Student: The target is an HU family DNA-binding protein from Sphingomonadales: MNKNDLISAVADASGLSKADATKAVEAVFDSVSAALAKGDEVRLVGFGTFSVAKRKASTGRNPRTGEPMSIKASAQPKFKAGKGLKDAVN

The starting antibody Fv, with heavy (HC) and light (LC) chains each numbered sequentially, is: VH: EVQLVQSGAEVKKPGSSVKVSCKASGGSSILYSFSWVRQAPGQGLEWMGGILPKLGTINYAQKFQGRVTITADESTSTAYMELSSLRSEDTAVYYCARQDLTGPAKSKYSWGQGTLVTVSS VL: NFMLTQPHSVSESPGKTVTISCTRSSGSIQDGDVYWYQQRPGSAPTTVIYRDDKRPSGVPDRFSGSIDSSSNSASLTISGLKTEDEADYYCQSREGGKNILVFGGGTKLTVL

Tutor: Every structure and outcome here is a prediction about the interface, untested by experiment.

Student: What happens with HC L101K in CDR-H3 and LC G96Y in CDR-L3?

Tutor: That variant is far less likely to bind than the start, by the model. HC L101 originally rests against target D12 and A13, while LC G96 grazes target G15 and S17. Afterward, no reliable complex emerges. A charge at a packing site or a ring in a tight loop could each be responsible.

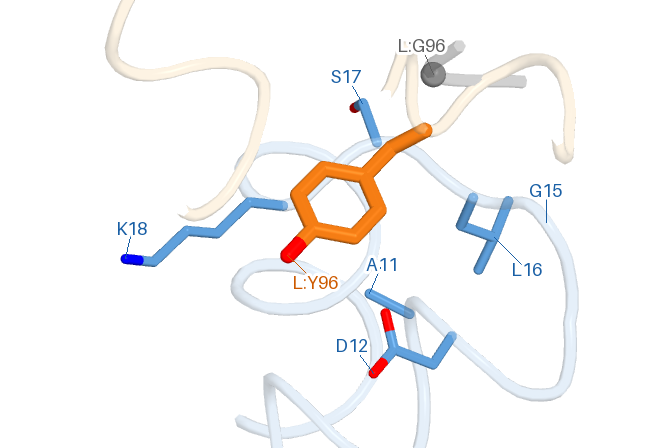
LC G96Y is shown with the old residue in gray, the new in orange, and target residues including G15 and S17 in blue. Dashes in these pictures mark polar contacts in a single prediction; the text counts only contacts that most of the models share.

Student: How about HC I30M with HC L31Y, both in CDR-H1?

Tutor: Predicted binding becomes much less likely. HC I30 has no stable target contact in the start, and HC L31 only brushes target A13, yet the variant cannot be placed with confidence. Such sparse contacts don't explain so large a drop.

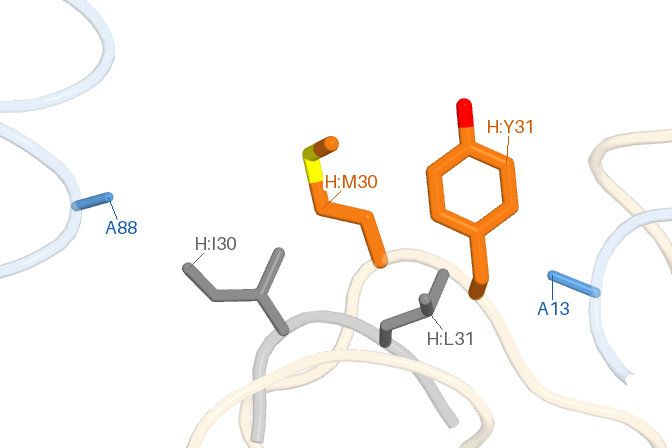
HC I30M and L31Y appear with target A13 and A88.

Student: And HC L52D in CDR-H2 with LC K54L in CDR-L2?

Tutor: The model rates this far less likely to bind. HC L52 lies against target A13, and LC K54 just reaches target D5; with the swaps, the binding arrangement is uncertain. A carboxylate probably suits that target methyl group poorly, though the pair prevents assigning blame.

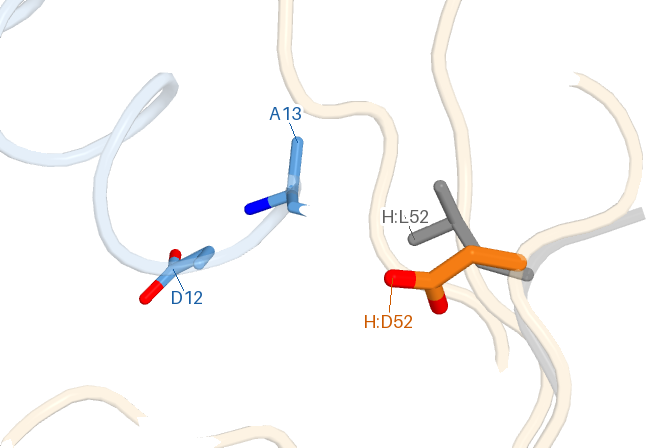
HC L52D is drawn with target D12 and A13.

Student: What does LC R94L do alone, in CDR-L3?

Tutor: It makes binding far less likely, by the model. LC R94 hydrogen-bonds to the backbone of target A11, G15 and L16, where a helix gives way to a loop, and forms a salt bridge with target D12. A hydrocarbon side chain can do neither, which may be why no dependable pose remains.

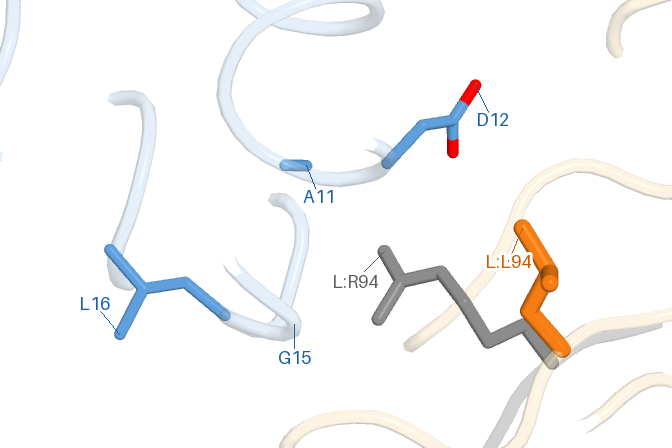
LC R94L is shown with target A11, D12, G15 and L16.

Student: What about a small polar residue there, LC R94S?

Tutor: Again the variant is much less likely to bind in the prediction, and its placement is unresolved. A hydroxyl can donate a hydrogen bond, but this short side chain presumably cannot span the target backbone as LC R94 does.

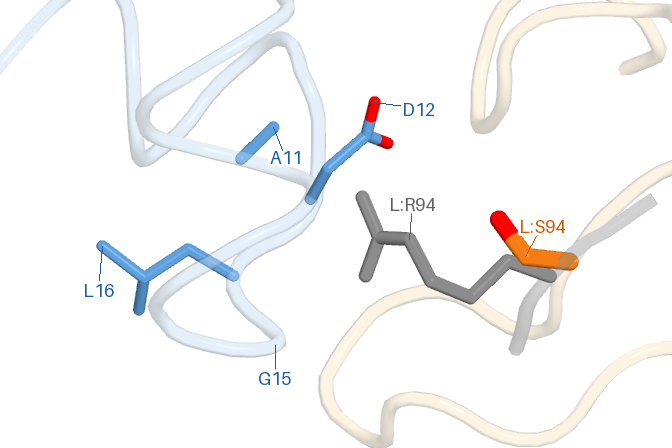
LC R94S appears with target A11, D12, G15 and L16.

Student: How does LC D31Y in CDR-L1 fare?

Tutor: Its modelled chance of binding falls sharply. LC D31 sits against target S17 and shares a backbone hydrogen bond with target K18. The variant has no trustworthy pose, so I can only infer that the ring disturbs this close approach of the backbones.

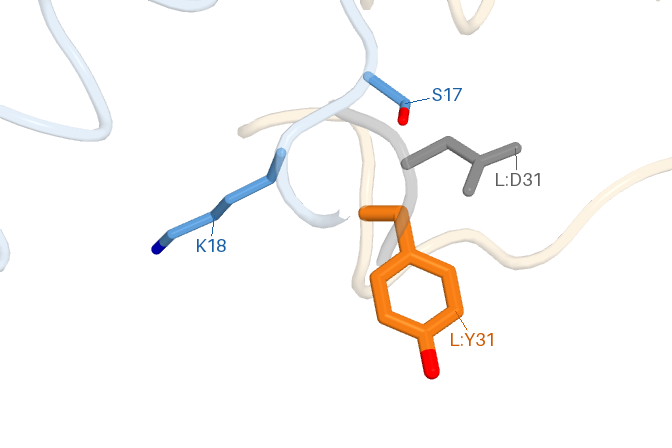
LC D31Y is drawn with target S17 and K18.

Student: And HC L52K by itself?

Tutor: It is less likely to bind, by the model. HC K52 still meets target A13, as HC L52 does. Elsewhere, LC K98 loses its backbone hydrogen bond to target G15, while LC N99 gains packing there. The new side chain's carbon stem may preserve the contact while its charge fits less comfortably.

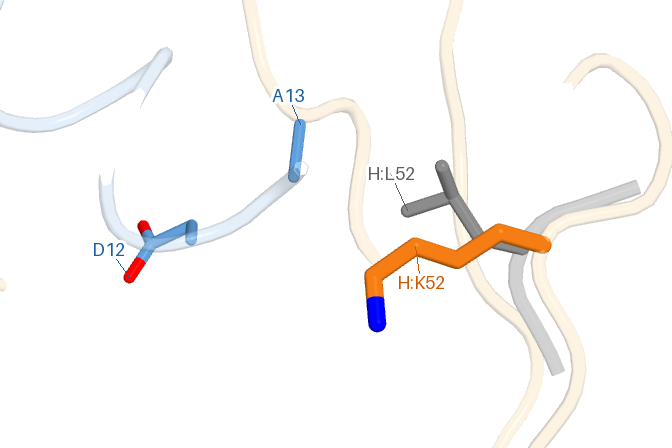
HC L52K is shown beside target D12 and A13.

Student: What comes of LC D31L with LC K54R?

Tutor: Binding is predicted to be far less likely. The contacts of LC D31 with target S17 and K18, and the faint one of LC K54 with target D5, give way to an uncertain arrangement. Together with LC D31Y, this suggests that LC position 31 prefers a small polar side chain, although LC K54R may contribute.

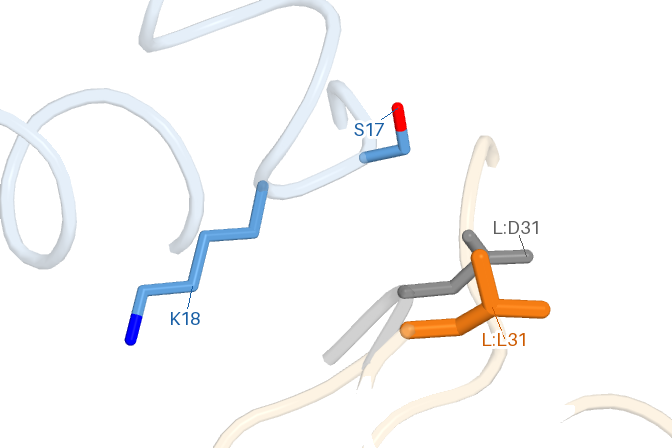
LC D31L appears with target S17 and K18.

Student: Suppose the swaps are both hydrophobic, HC L52I and HC L101W?

Tutor: The model finds that variant less likely to bind. The original side chains together cover target D12 and A13, and their replacements yield no convincing pose. Shape may matter as well as hydrophobicity against this helix, but the effects of branching and bulk can't be separated.

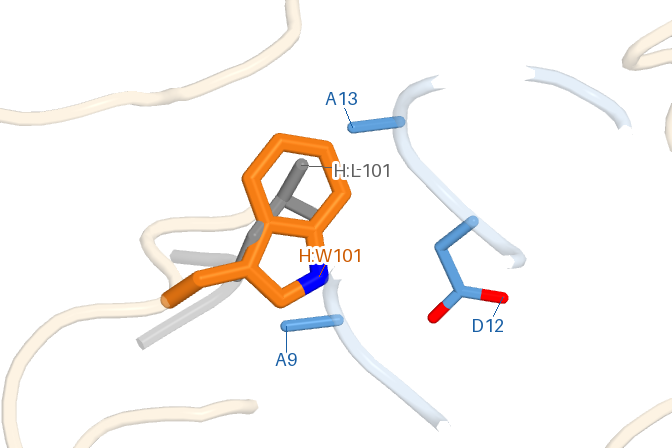
HC L101W is drawn with target A9, D12 and A13.

Student: What about HC L55I in CDR-H2?

Tutor: It is about as likely to bind, by the model, so the start remains the current lead. HC L55 packs against target A13, whereas HC I55 only skims it. That particular contact seems to matter little.

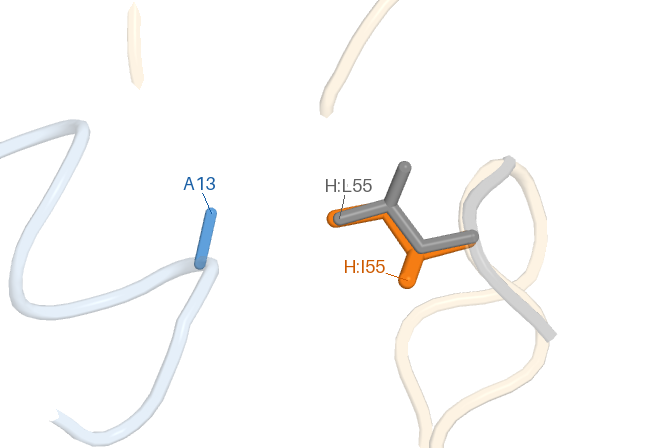
HC L55I is shown with target A13.

Student: How do LC G32H in CDR-L1 and LC N99R in CDR-L3 work out?

Tutor: This variant is more likely to bind, by the model, and becomes the current lead. LC G32 hardly reaches target K18, whereas LC H32 leans on target S17. LC R99 keeps the hydrogen bond that LC N99 makes to the backbone of target D12 and adds packing against target D12 and A13. Both larger side chains cover more surface, so either could supply the gain.

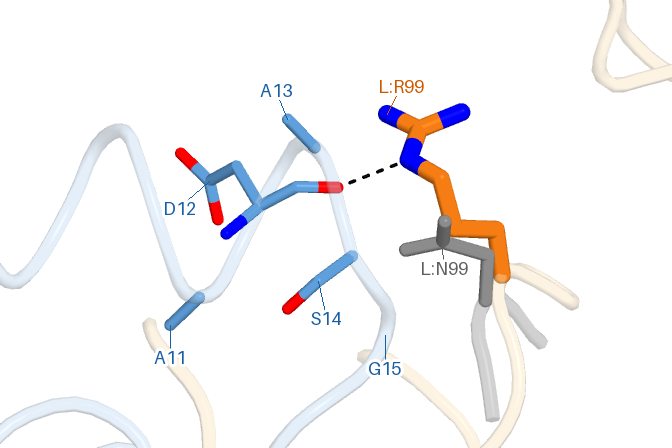
LC N99R appears with target residues A11 through G15.

Student: On that background, what does HC L55F do?

Tutor: The predicted likelihood of binding is essentially unchanged, and the current lead keeps HC L55. Despite its size, the ring makes only glancing contact with target A13, where HC L55 packs. As with HC L55I, the position appears tolerant.

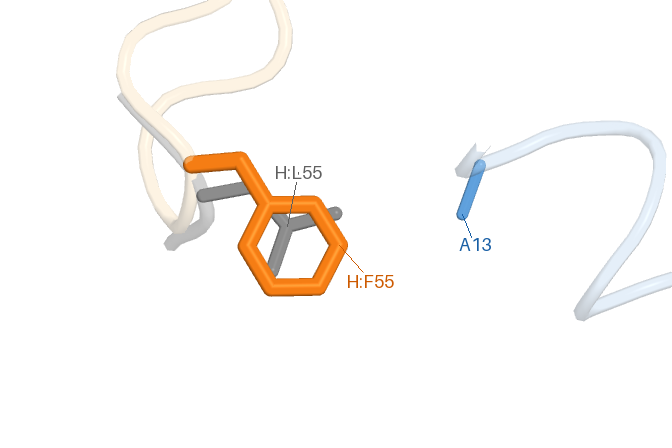
HC L55F is drawn with target A13.

Student: And HC Q99R in CDR-H3 with LC K98S in CDR-L3?

Tutor: Binding becomes more likely, by the model, and both swaps join the current lead. HC Q99 grazes target D12, while HC R99 has no lasting contact here. LC S98 retains the backbone hydrogen bond to target G15, which needs no long side chain. LC D33 gains a hydrogen bond to target S8, but LC R99 loses its packing on target D12 and A13. These mixed changes don't clearly explain the gain or single out either swap.

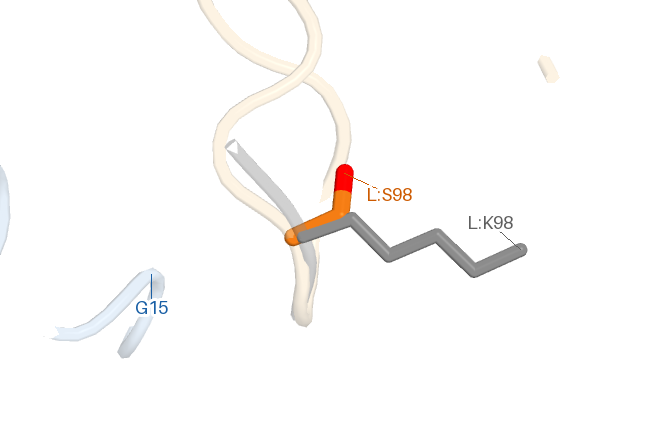
LC K98S is shown with target G15.

Student: What happens with LC R51K in CDR-L2 plus LC R94E?

Tutor: The result is far less likely to bind than the current lead, by the model. LC R51 rests on target S8, and LC R94 bonds to the backbone of target A11, G15 and L16; the variant has no credible pose. A carboxylate cannot donate hydrogen bonds to backbone carbonyls, so LC R94E is the likelier cause given the other swaps there, though LC R51K isn't tested alone.

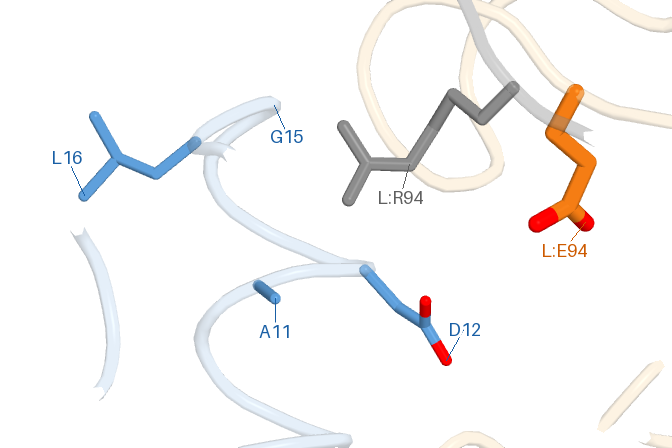
LC R94E appears with target A11, D12, G15 and L16.

Student: What if LC S98K and LC R99N restore those starting residues?

Tutor: That leaves it less likely to bind, according to the model. LC N99 still bonds to the backbone of target D12, and LC R94 gains a salt bridge to that residue. However, the backbone bond from LC S98 to target G15 dwindles to a light touch with LC K98. This supports keeping LC S98 and R99 as a pair.

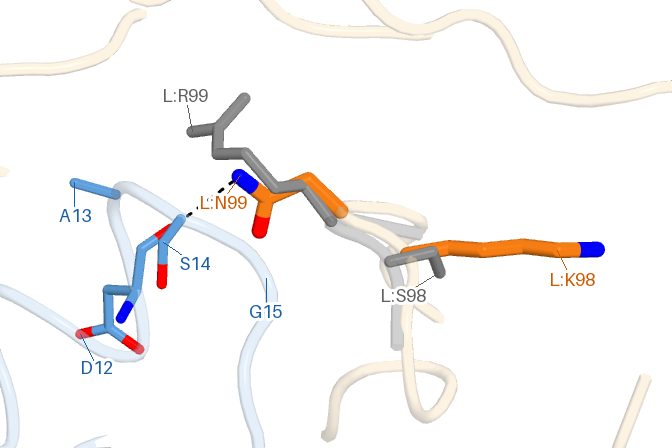
LC S98K and R99N are drawn with target D12, A13, S14 and G15.

Student: How does HC L101P compare?

Tutor: Its computed chance of binding is lower than the current lead's. HC P101 packs against target A9 in place of target D12 and A13, and LC R51 picks up a salt bridge with target D5. The new contacts apparently don't make up for the old, and the ring may also constrain CDR-H3.

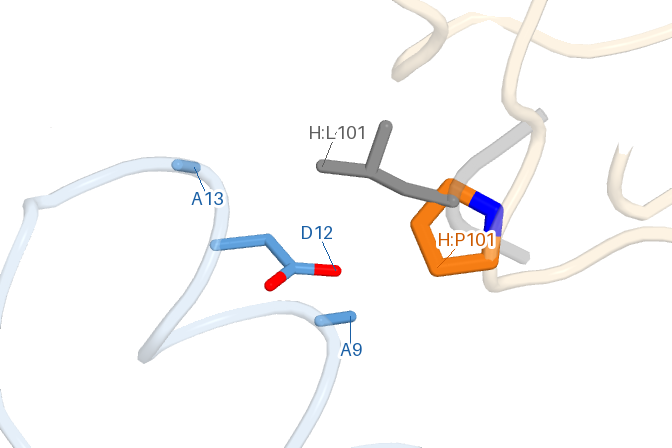
HC L101P is shown with target A9, D12 and A13.

Student: What about HC Y109G, toward the end of CDR-H3?

Tutor: The model judges it more likely to bind, making it the current lead. Neither residue has a persistent target contact, so the contacts offer no explanation. Removing the ring might let the loop settle differently, but that is conjecture.

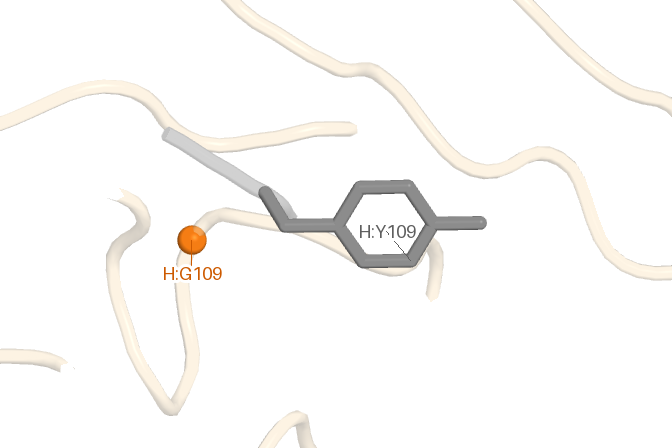
HC Y109G is shown with the old binder laid onto the new pose and no target residue close enough to draw.

Student: And HC L52Y together with LC S98K?

Tutor: This pair is less likely to bind, by the model. HC Y52 keeps the packing on target A13 and adds packing and hydrogen bonds with target D12, while LC K98 retains the backbone bond to target G15. The contacts don't explain the decline, and either swap could cause it. Extra contacts alone don't ensure a better prediction.

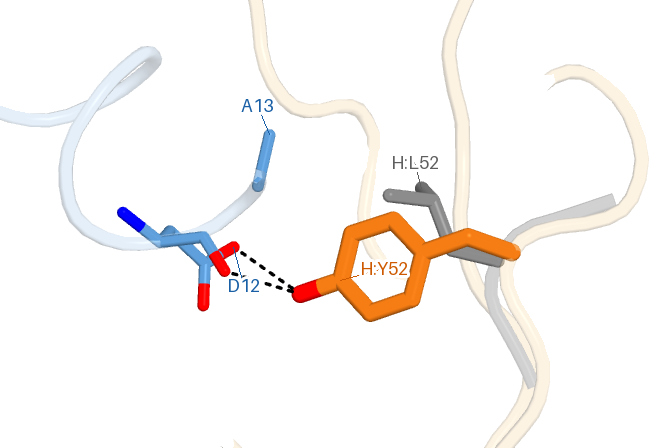
HC L52Y appears with target D12 and A13.

Student: Which design comes out best overall?

Tutor: The one carrying HC Q99R and Y109G with LC G32H, K98S and N99R: VH: EVQLVQSGAEVKKPGSSVKVSCKASGGSSILYSFSWVRQAPGQGLEWMGGILPKLGTINYAQKFQGRVTITADESTSTAYMELSSLRSEDTAVYYCARRDLTGPAKSKGSWGQGTLVTVSS VL: NFMLTQPHSVSESPGKTVTISCTRSSGSIQDHDVYWYQQRPGSAPTTVIYRDDKRPSGVPDRFSGSIDSSSNSASLTISGLKTEDEADYYCQSREGGSRILVFGGGTKLTVL

It is far more likely to bind than the start, by the model, with moderate confidence in the interface. In this complex, HC R99 and LC R99 both form salt bridges with target D12, LC R99 packs against target A13, and HC I30 meets target A88.

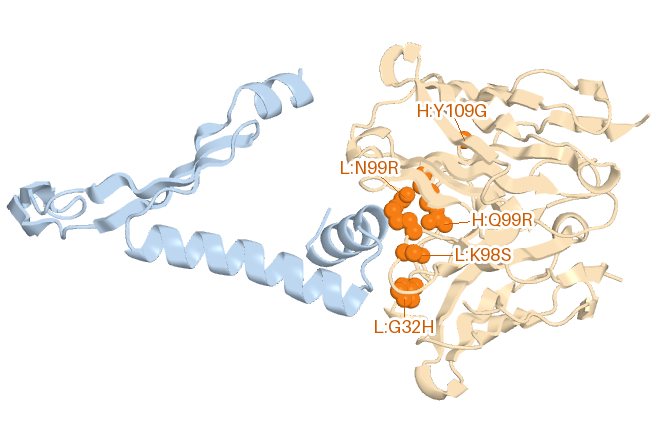
The whole final complex shows the target in pale blue, the binder in pale orange, and side chains that differ from the start as orange spheres.

Student: So what does this target want from a binder?

Tutor: The predictions favor hydrogen bonds to the target backbone where the helix ends, from A11 to K18. LC R94 has the strongest support, apparently as a long, positive hydrogen-bond donor. Nearby, small LC G97 and S98 bond through their backbones to target G15, and compact, polar LC D31 does so with target K18.

They also favor a design with complementary charges: HC R99 and LC R99 at target D12, and LC D33 and D52 at target K18, with LC H32 packing against target S17. None of these is tested alone. Over target A13, the preferred side chains are the medium-sized aliphatic HC L52 and L101. HC position 55 tolerates the other hydrophobic residues tried, and HC G109 is favored without a steady contact.

The predictions argue against replacing LC R94, putting bulky hydrophobic residues at LC position 31, or adding charges or rings at HC positions 52 and 101, though some of that evidence comes from paired swaps.